# Mutating a nanobody against an Acidovorax DUF6916 protein

The target is a DUF6916 domain-containing protein from Acidovorax.

Target sequence: MSTTFEPVSAVVGSRFVAHTQHGPVELVLTEATERERGHLPEQFRTPFSLLFHGPDQPRLSQDTYTLDHSELGRVQWMLVPVMPDTRTPNVARYEALFG

Starting nanobody, numbered sequentially rather than by an antibody scheme: QVQLQESGGGLVQAGGSLRLSCAASERIFSLADIGWFRQGPGKEREFAAAILLRADVTYYADSVKGRFTISRDNDKNTVYLQMNSLKPDDTAVYYCAARKRGSYGDLYDESAYAYWGQGTQVTVSS

Backbone model:
Amino acid sequence: MSTTFEPVSAVVGSRFVAHTQHGPVELVLTEATERERGHLPEQFRTPFSLLFHGPDQPRLSQDTYTLDHSELGRVQWMLVPVMPDTRTPNVARYEALFG
Amino acid sequence: QVQLQESGGGLVQAGGSLRLSCAASERIFSLADIGWFRQGPGKEREFAAAILLRADVTYYADSVKGRFTISRDNDKNTVYLQMNSLKPDDTAVYYCAARKRGSYGDLYDESAYAYWGQGTQVTVSS
């Protein structure tokens, strides 16, 4: 049931479809990063984050979205808008945090 | 062992064009993201462009957008960087690089790339 890092990291560079109030919006998973465990006990999952790129329009607000992916199936993840990179200012970016 | 090799660099006048090639192993070409980075004289290496081969999506730094175009030839496992309207500021060693399968890290940051070519010099005369 819970999302783990390995299956998602295997699909970095692939497309997702988010179902939004604006209709379907294509997102691209560009980054998957494990965070340091620090002193986290062994029974707890290593935290990780995902970064998605999206179109300049529409801009998605922070919310939980249903996402479809050809290999992962249907998932429901909270996406948080983050600032665009100054090198690609017309690319919207969204983060999903796990753990 | 994964290998990337750039070719096509050279000397060109401002306003001219060059096409760089990045030949990759079949494994990289089918599953990886290919980035182009460049390092000008006295500067740090910087992101120029990338293609996500699986998604068939390209990204360009604003400094090159509209002038540089990535394309690919799947039969030759090669990514091309077409550079038009070249400026003296485009003078640099150009590197192609690949993210490791299952890679994580900032697409625009060289630290996310595990495999690097040797680089090819592009010199744009004024």

All structures and binding effects here are computational predictions, not experimental measurements.

## The CDR2 and CDR3 loops

What does V57H + R99D + Y108W do? The binder's Val57, in CDR2, rests on target Val28. In CDR3, Arg99 hydrogen-bonds to the backbone of target Thr30, while Tyr108 lies against target His53, Asp85, Arg87 and Thr88, hydrogen-bonding to the last two. The candidate ranks far worse. It has no reliable pose, so the charge reversal and the bulkier rings are only suspects.

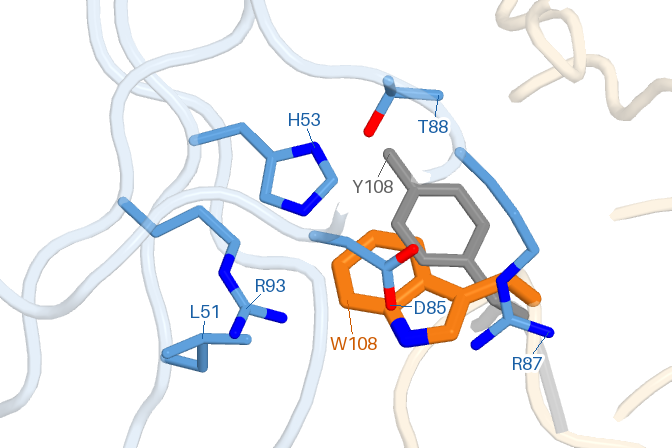
Y108W laid onto the earlier pose near target His53, Asp85, Arg87 and Thr88, with the old side chain gray, the new one orange and target residues blue. These views use one predicted model apiece and draw its polar contacts as dashes; the text follows the consensus of the predictions, so the two can differ.

How does R99H + G105Y fare? Both sites are in CDR3, where Arg99 bonds to target Thr30 and Gly105 grazes target Thr30 and Glu31. Computed binding drops sharply, and the placement becomes uncertain. Histidine may not reach as far as arginine, or tyrosine may not fit in a glycine's space.

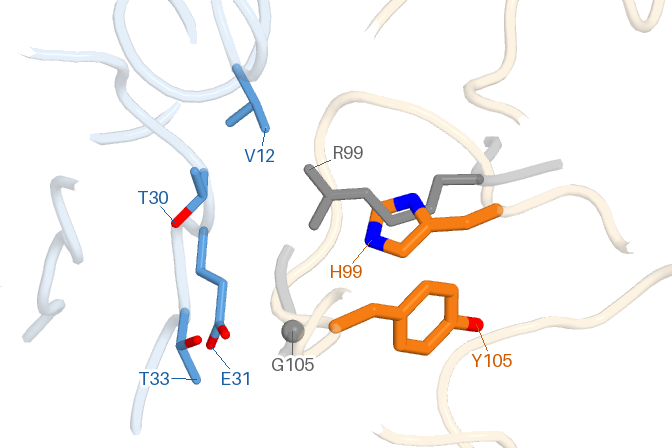
G105Y + R99H near target Thr30 and Glu31.

What about Y59H + G102R + Y108E? Tyr59 in CDR2 hydrogen-bonds to target His53 and touches Val91, Gly102 in CDR3 brushes target Ser9, and Tyr108 covers target His53 through Thr88's neighborhood, including Asp85 and Arg87. This candidate is far inferior by the score, with no dependable pose. Removing both tyrosines beside His53 may cost too much contact.

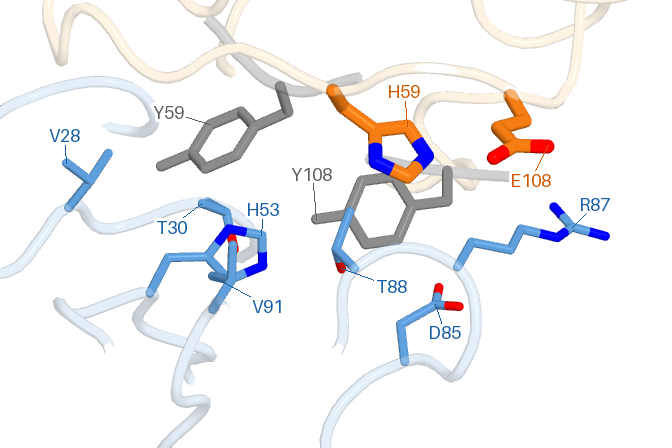
Y108E + Y59H near target His53, Asp85, Thr88 and Val91.

Where does R54L + D106S + Y108F rank? Arg54 in CDR2 bonds to the backbone of target Ala10 and leans on Ser14. Asp106 in CDR3 sits near the like-charged target Glu31 and Asp85, and Tyr108 bonds to target Arg87 and Thr88. It ranks much worse and cannot be placed reliably. Serine should ease repulsion, but leucine and phenylalanine lack hydrogen-bonding side chains.

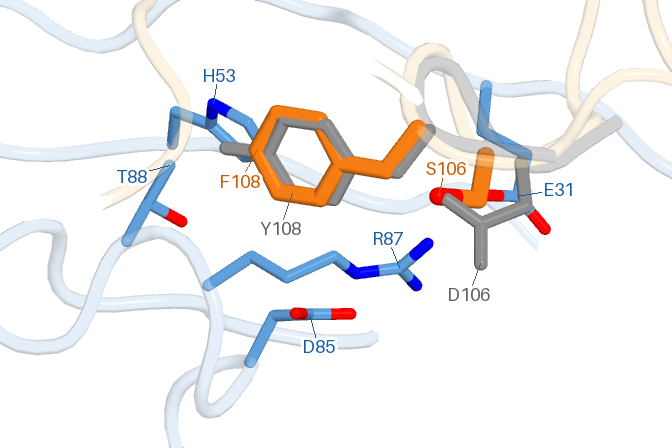
Y108F + D106S laid onto the earlier pose near target Glu31, His53, Asp85 and Thr88.

## The strand at target Gly13 to Arg15

What follows from L52M + A55Q, both in CDR2? Leu52 touches target Gly13. Ala55 rests on target Ser14 and uses its backbone to bond with Gly13 and Arg15. The pair is computed to be strongly unfavorable, and the pose is unresolved. Backbone pairing requires a close approach, which glutamine could obstruct.

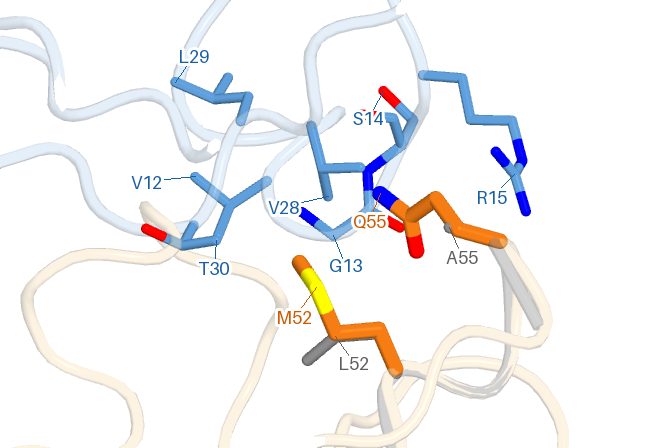
A55Q + L52M laid onto the earlier pose near target Gly13, Ser14 and Arg15.

## Binder position 108 and its surroundings

How does CDR3 take G102N + G105L + Y108W? The glycines skim target Ser9, Thr30 and Glu31, while Tyr108 sits against the target's 85–88 loop. Computed binding goes down steeply. With no trustworthy pose, crowding from the larger side chains is only a guess.

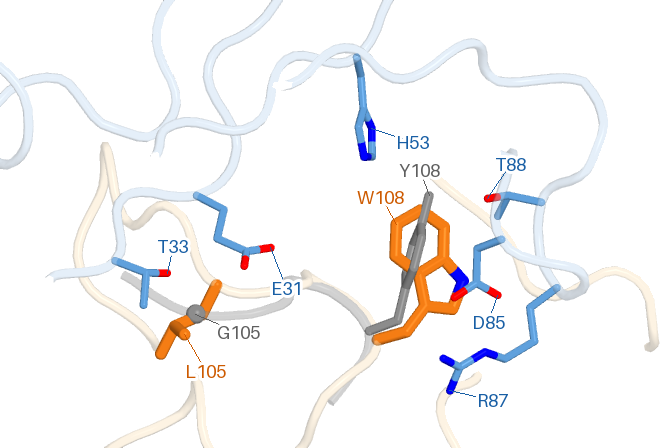
Y108W + G105L laid onto the earlier pose near target Glu31, Asp85, Arg87 and Thr88.

What happens with R54N + Y108L? Arg54 bonds to target Ala10, and Tyr108 to target Arg87 and Thr88. The candidate ranks far worse and finds no clear placement. Shortening both residues may loosen separate anchors at once.

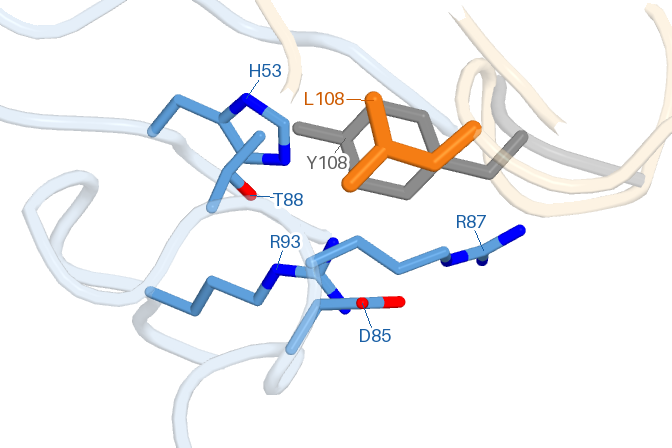
Y108L near target His53, Asp85, Arg87 and Thr88.

And with R54F + L107N + Y108H? Besides the same two anchors, this changes Leu107 in CDR3, which lightly touches target His53. By the score it is greatly inferior, and its pose is uncertain. Phenylalanine cannot reproduce arginine's bond to target Ala10, which may contribute.

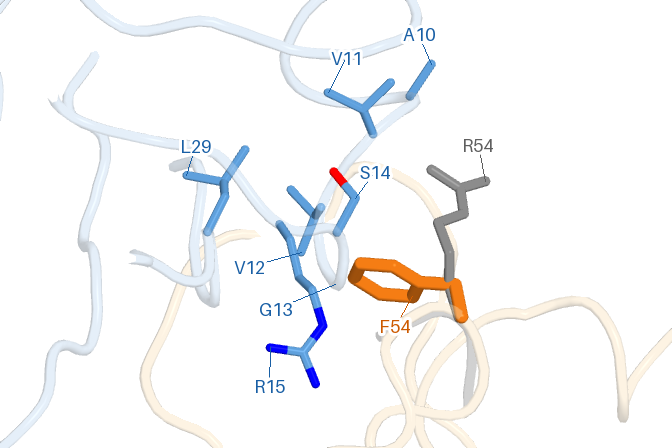
R54F laid onto the earlier pose near target Ala10, Gly13 and Ser14.

What comes of D33E + Y108L? Asp33 in CDR1 just reaches target Gly13, and Tyr108 spans target His53 and the 85–88 loop. Computed binding falls a long way. No reliable contacts emerge to show which mutation is responsible.

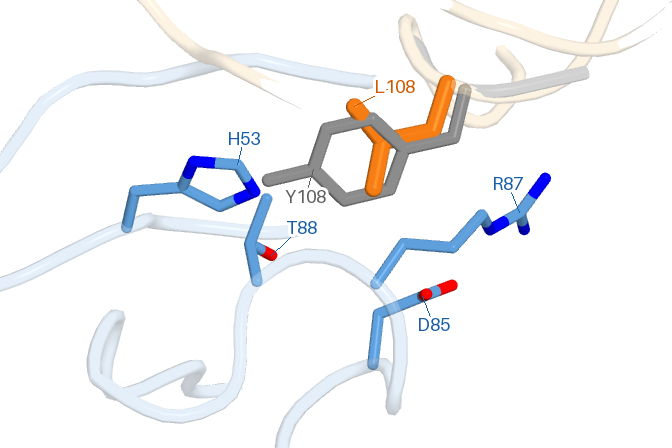
Y108L laid onto the earlier pose near target His53, Asp85, Arg87 and Thr88.

How does Y104S + Y108E compare? Tyr104 in CDR3 lies against target Phe5 and Ala32, and Tyr108 against target His53 and the 85–88 loop. The candidate ranks better and becomes the best design so far.

Ser104 only grazes target Glu31 and Thr33. Glu108 keeps the bonds to target Arg87 and Thr88, despite the like-charged Asp85 nearby. Binder Asp106 leaves its acidic neighbors and bonds to target Thr30, the backbone of Gly105 bonds to target Glu31, and Arg101 meets target Val12, though Tyr59 loses its bond to target His53. The smaller residue at 104 may let CDR3 settle differently, but neither mutation is isolated.

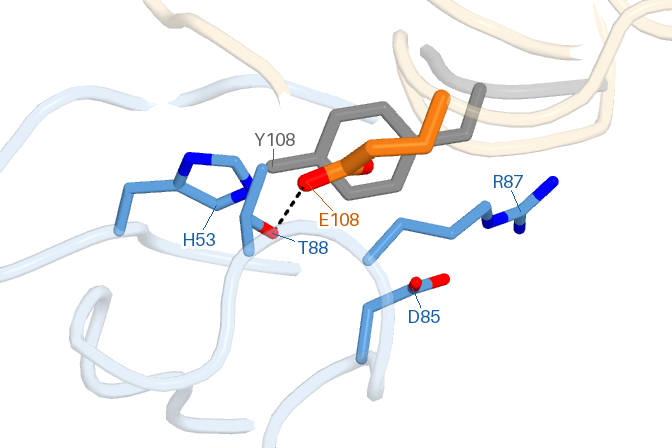
Y108E near target His53, Asp85, Arg87 and Thr88.

## CDR3 near target Thr30 and Asp85, and the CDR2 edge

With Ser104 and Glu108 carried forward, what does V57L + D106N do? Val57 now only skims target Arg15 and Val28, while Asp106 bonds to target Thr30 and His53 and touches Leu51. The result is far inferior by the score.

Leu57 presses on target Val28, and Asn106 bonds to target Asp85 and Arg93. However, framework Asp62 loses its backbone bond to target Arg87, and Arg99 and Leu107 lose target Thr30. The larger leucine may shift the binder, though this is not tested alone.

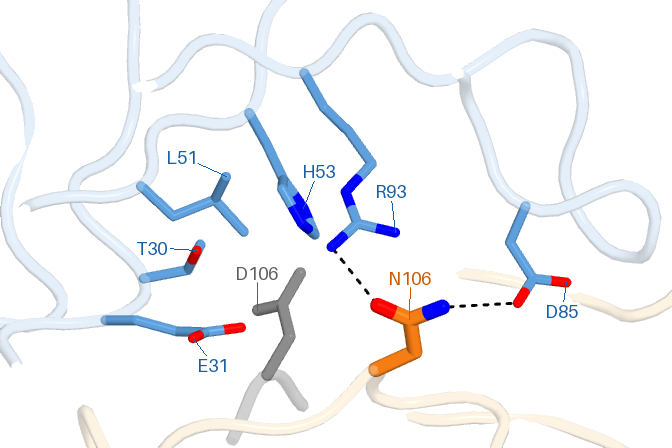
D106N near target Thr30, His53, Asp85 and Arg93.

What is the effect of R54K + A55L + R99L? Arg54, Ala55 and Arg99 all bond to target backbone, at Ala10, Gly13 and Thr30 respectively. The set is computed to be highly unfavorable, without a credible pose. Lysine has fewer hydrogen-bond donors than arginine, and leucine could crowd the target strand.

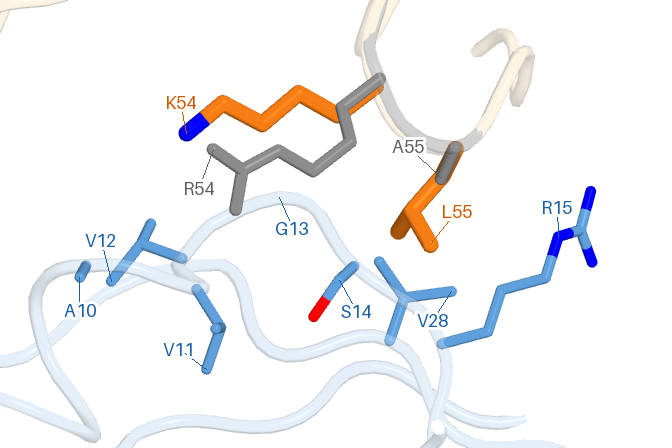
A55L + R54K laid onto the earlier pose near target Ala10, Gly13, Ser14 and Arg15.

Where does R101K + S104Y + E108L lead? In CDR3, Arg101 touches target Val12, Ser104 grazes target Glu31 and Thr33, and Glu108 bonds to target Arg87 and Thr88. It ranks much worse.

Lys101 only brushes target Ala10. Leu108 keeps the backbone bond to target Arg87, and Tyr104 returns to target Phe5. Asp106 is back beside target Glu31 and Asp85, and the bonds from Gly105 to Glu31 and Asp106 to Thr30 vanish. This suggests that tyrosine at 104 holds the loop in a less favorable arrangement.

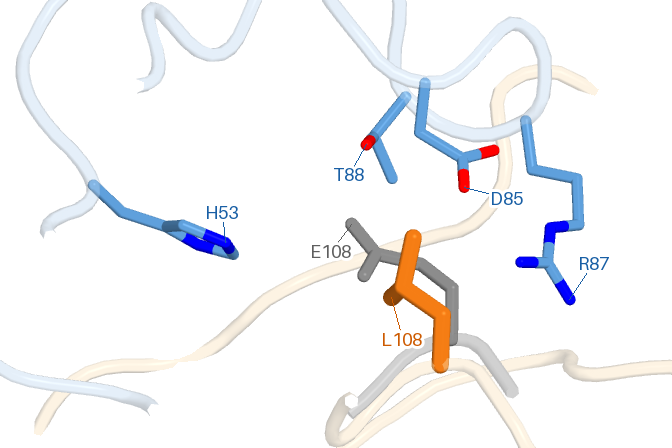
E108L near target Asp85, Arg87 and Thr88.

How does A55Q + G102F turn out? Ala55 pairs with the target strand at Gly13 to Arg15, and Gly102 skims target Val12 and Ala32. Computed binding goes down heavily and the placement is unreliable. Every candidate enlarging Ala55 behaves this way, hinting at tight space, though each carries other mutations.

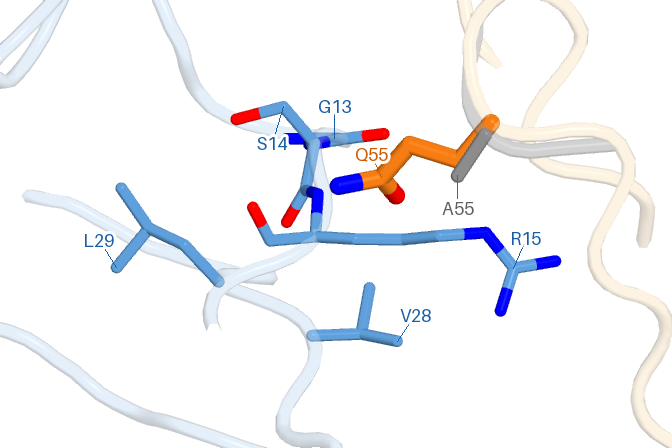
A55Q laid onto the earlier pose near target Gly13, Ser14 and Arg15.

What does G102P + D106Q change? Gly102 makes light contact with target Val12 and Ala32, and Asp106 bonds to target Thr30 and His53. The ranking is about the same, so the best design so far stays.

Pro102 grazes target Phe5, and Gln106 bonds to target Asp85 and Arg93. Tyr59 regains its bond to target His53, while Arg101 leaves target Val12. The gains and losses may cancel.

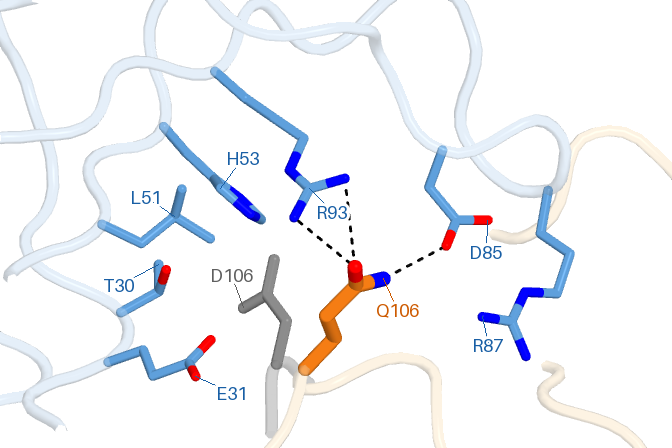
D106Q near target Thr30, His53, Asp85 and Arg93.

How about R101Q + G105A? Arg101 rests on target Val12, and the backbone of Gly105 bonds to target Glu31. Computed binding is essentially unchanged, and neither mutation is kept. Gln101 still meets Val12, while Ala105 brushes target Arg87. The binder adopts a different pose, so the tie says little about either site.

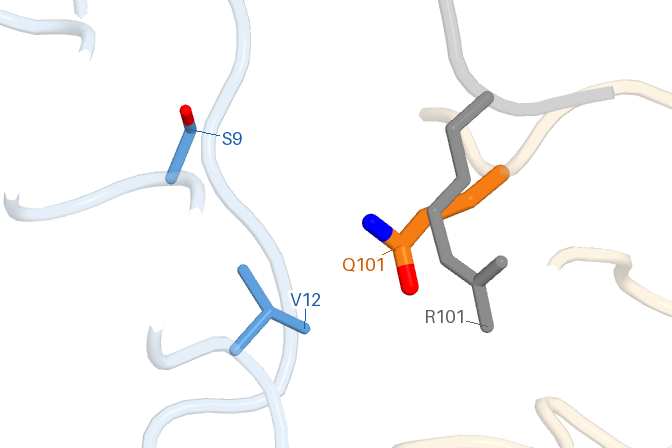
R101Q near target Ser9 and Val12, with the old binder laid onto the new pose.

What results from L53I + D106N + E108L? Leu53 in CDR2 has no consistent target contact, Asp106 bonds to target Thr30 and His53, and Glu108 bonds to target Arg87 and Thr88 beside the acidic Asp85. The candidate is superior by the score, and all three mutations are kept.

Ile53 likewise makes no lasting contact. Asn106 bonds to target Asp85, and Leu108 lies against target Asp85, Arg87 and Thr88, retaining the backbone bond to Arg87. Tyr59 bonds to target His53 again, while Arg99, Arg101 and Gly105 lose their holds on target Thr30, Val12 and Glu31. Removing negative charge near Asp85 plausibly helps, but D106N and E108L each also appear in much poorer candidates, so context seems to matter.

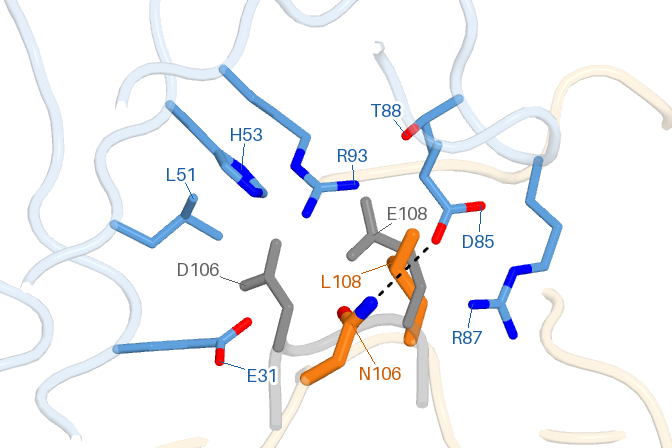
E108L + D106N near target His53, Asp85, Arg87 and Thr88.

## The whole interface

The best design overall carries L53I + Y104S + D106N + Y108L. It ranks far better than the start, and its interface is predicted with confidence.

Final sequence: QVQLQESGGGLVQAGGSLRLSCAASERIFSLADIGWFRQGPGKEREFAAAILIRADVTYYADSVKGRFTISRDNDKNTVYLQMNSLKPDDTAVYYCAARKRGSSGNLLDESAYAYWGQGTQVTVSS

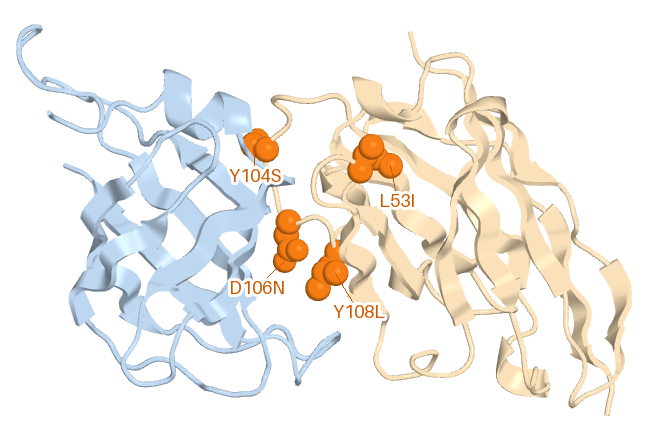
The final complex, with the target pale blue, the binder pale orange and side chains that differ from the start as orange spheres.

What does this target want from a binder? In CDR2, the predictions favor a long, positive Arg54, which bonds to target Ala10 and forms a salt bridge with Glu71. They also favor a small Ala55 paired with target Gly13, and an aromatic Tyr59 against target His53 and Val91. Framework Asp62 holds target Arg87 backbone to backbone.

In CDR3, they favor a small Ser104, a neutral Asn106 bonding to target Asp85, and Leu107 on target Thr30. Nonpolar Leu108 lies along the target's 85–88 loop, and acidic Asp109 forms a salt bridge with target Arg87.

The predictions argue against replacing Arg54 or Arg99, enlarging Ala55 or Val57, restoring Tyr104, or crowding acidic side chains near target Asp85. Because every candidate combines mutations, these preferences remain inferences.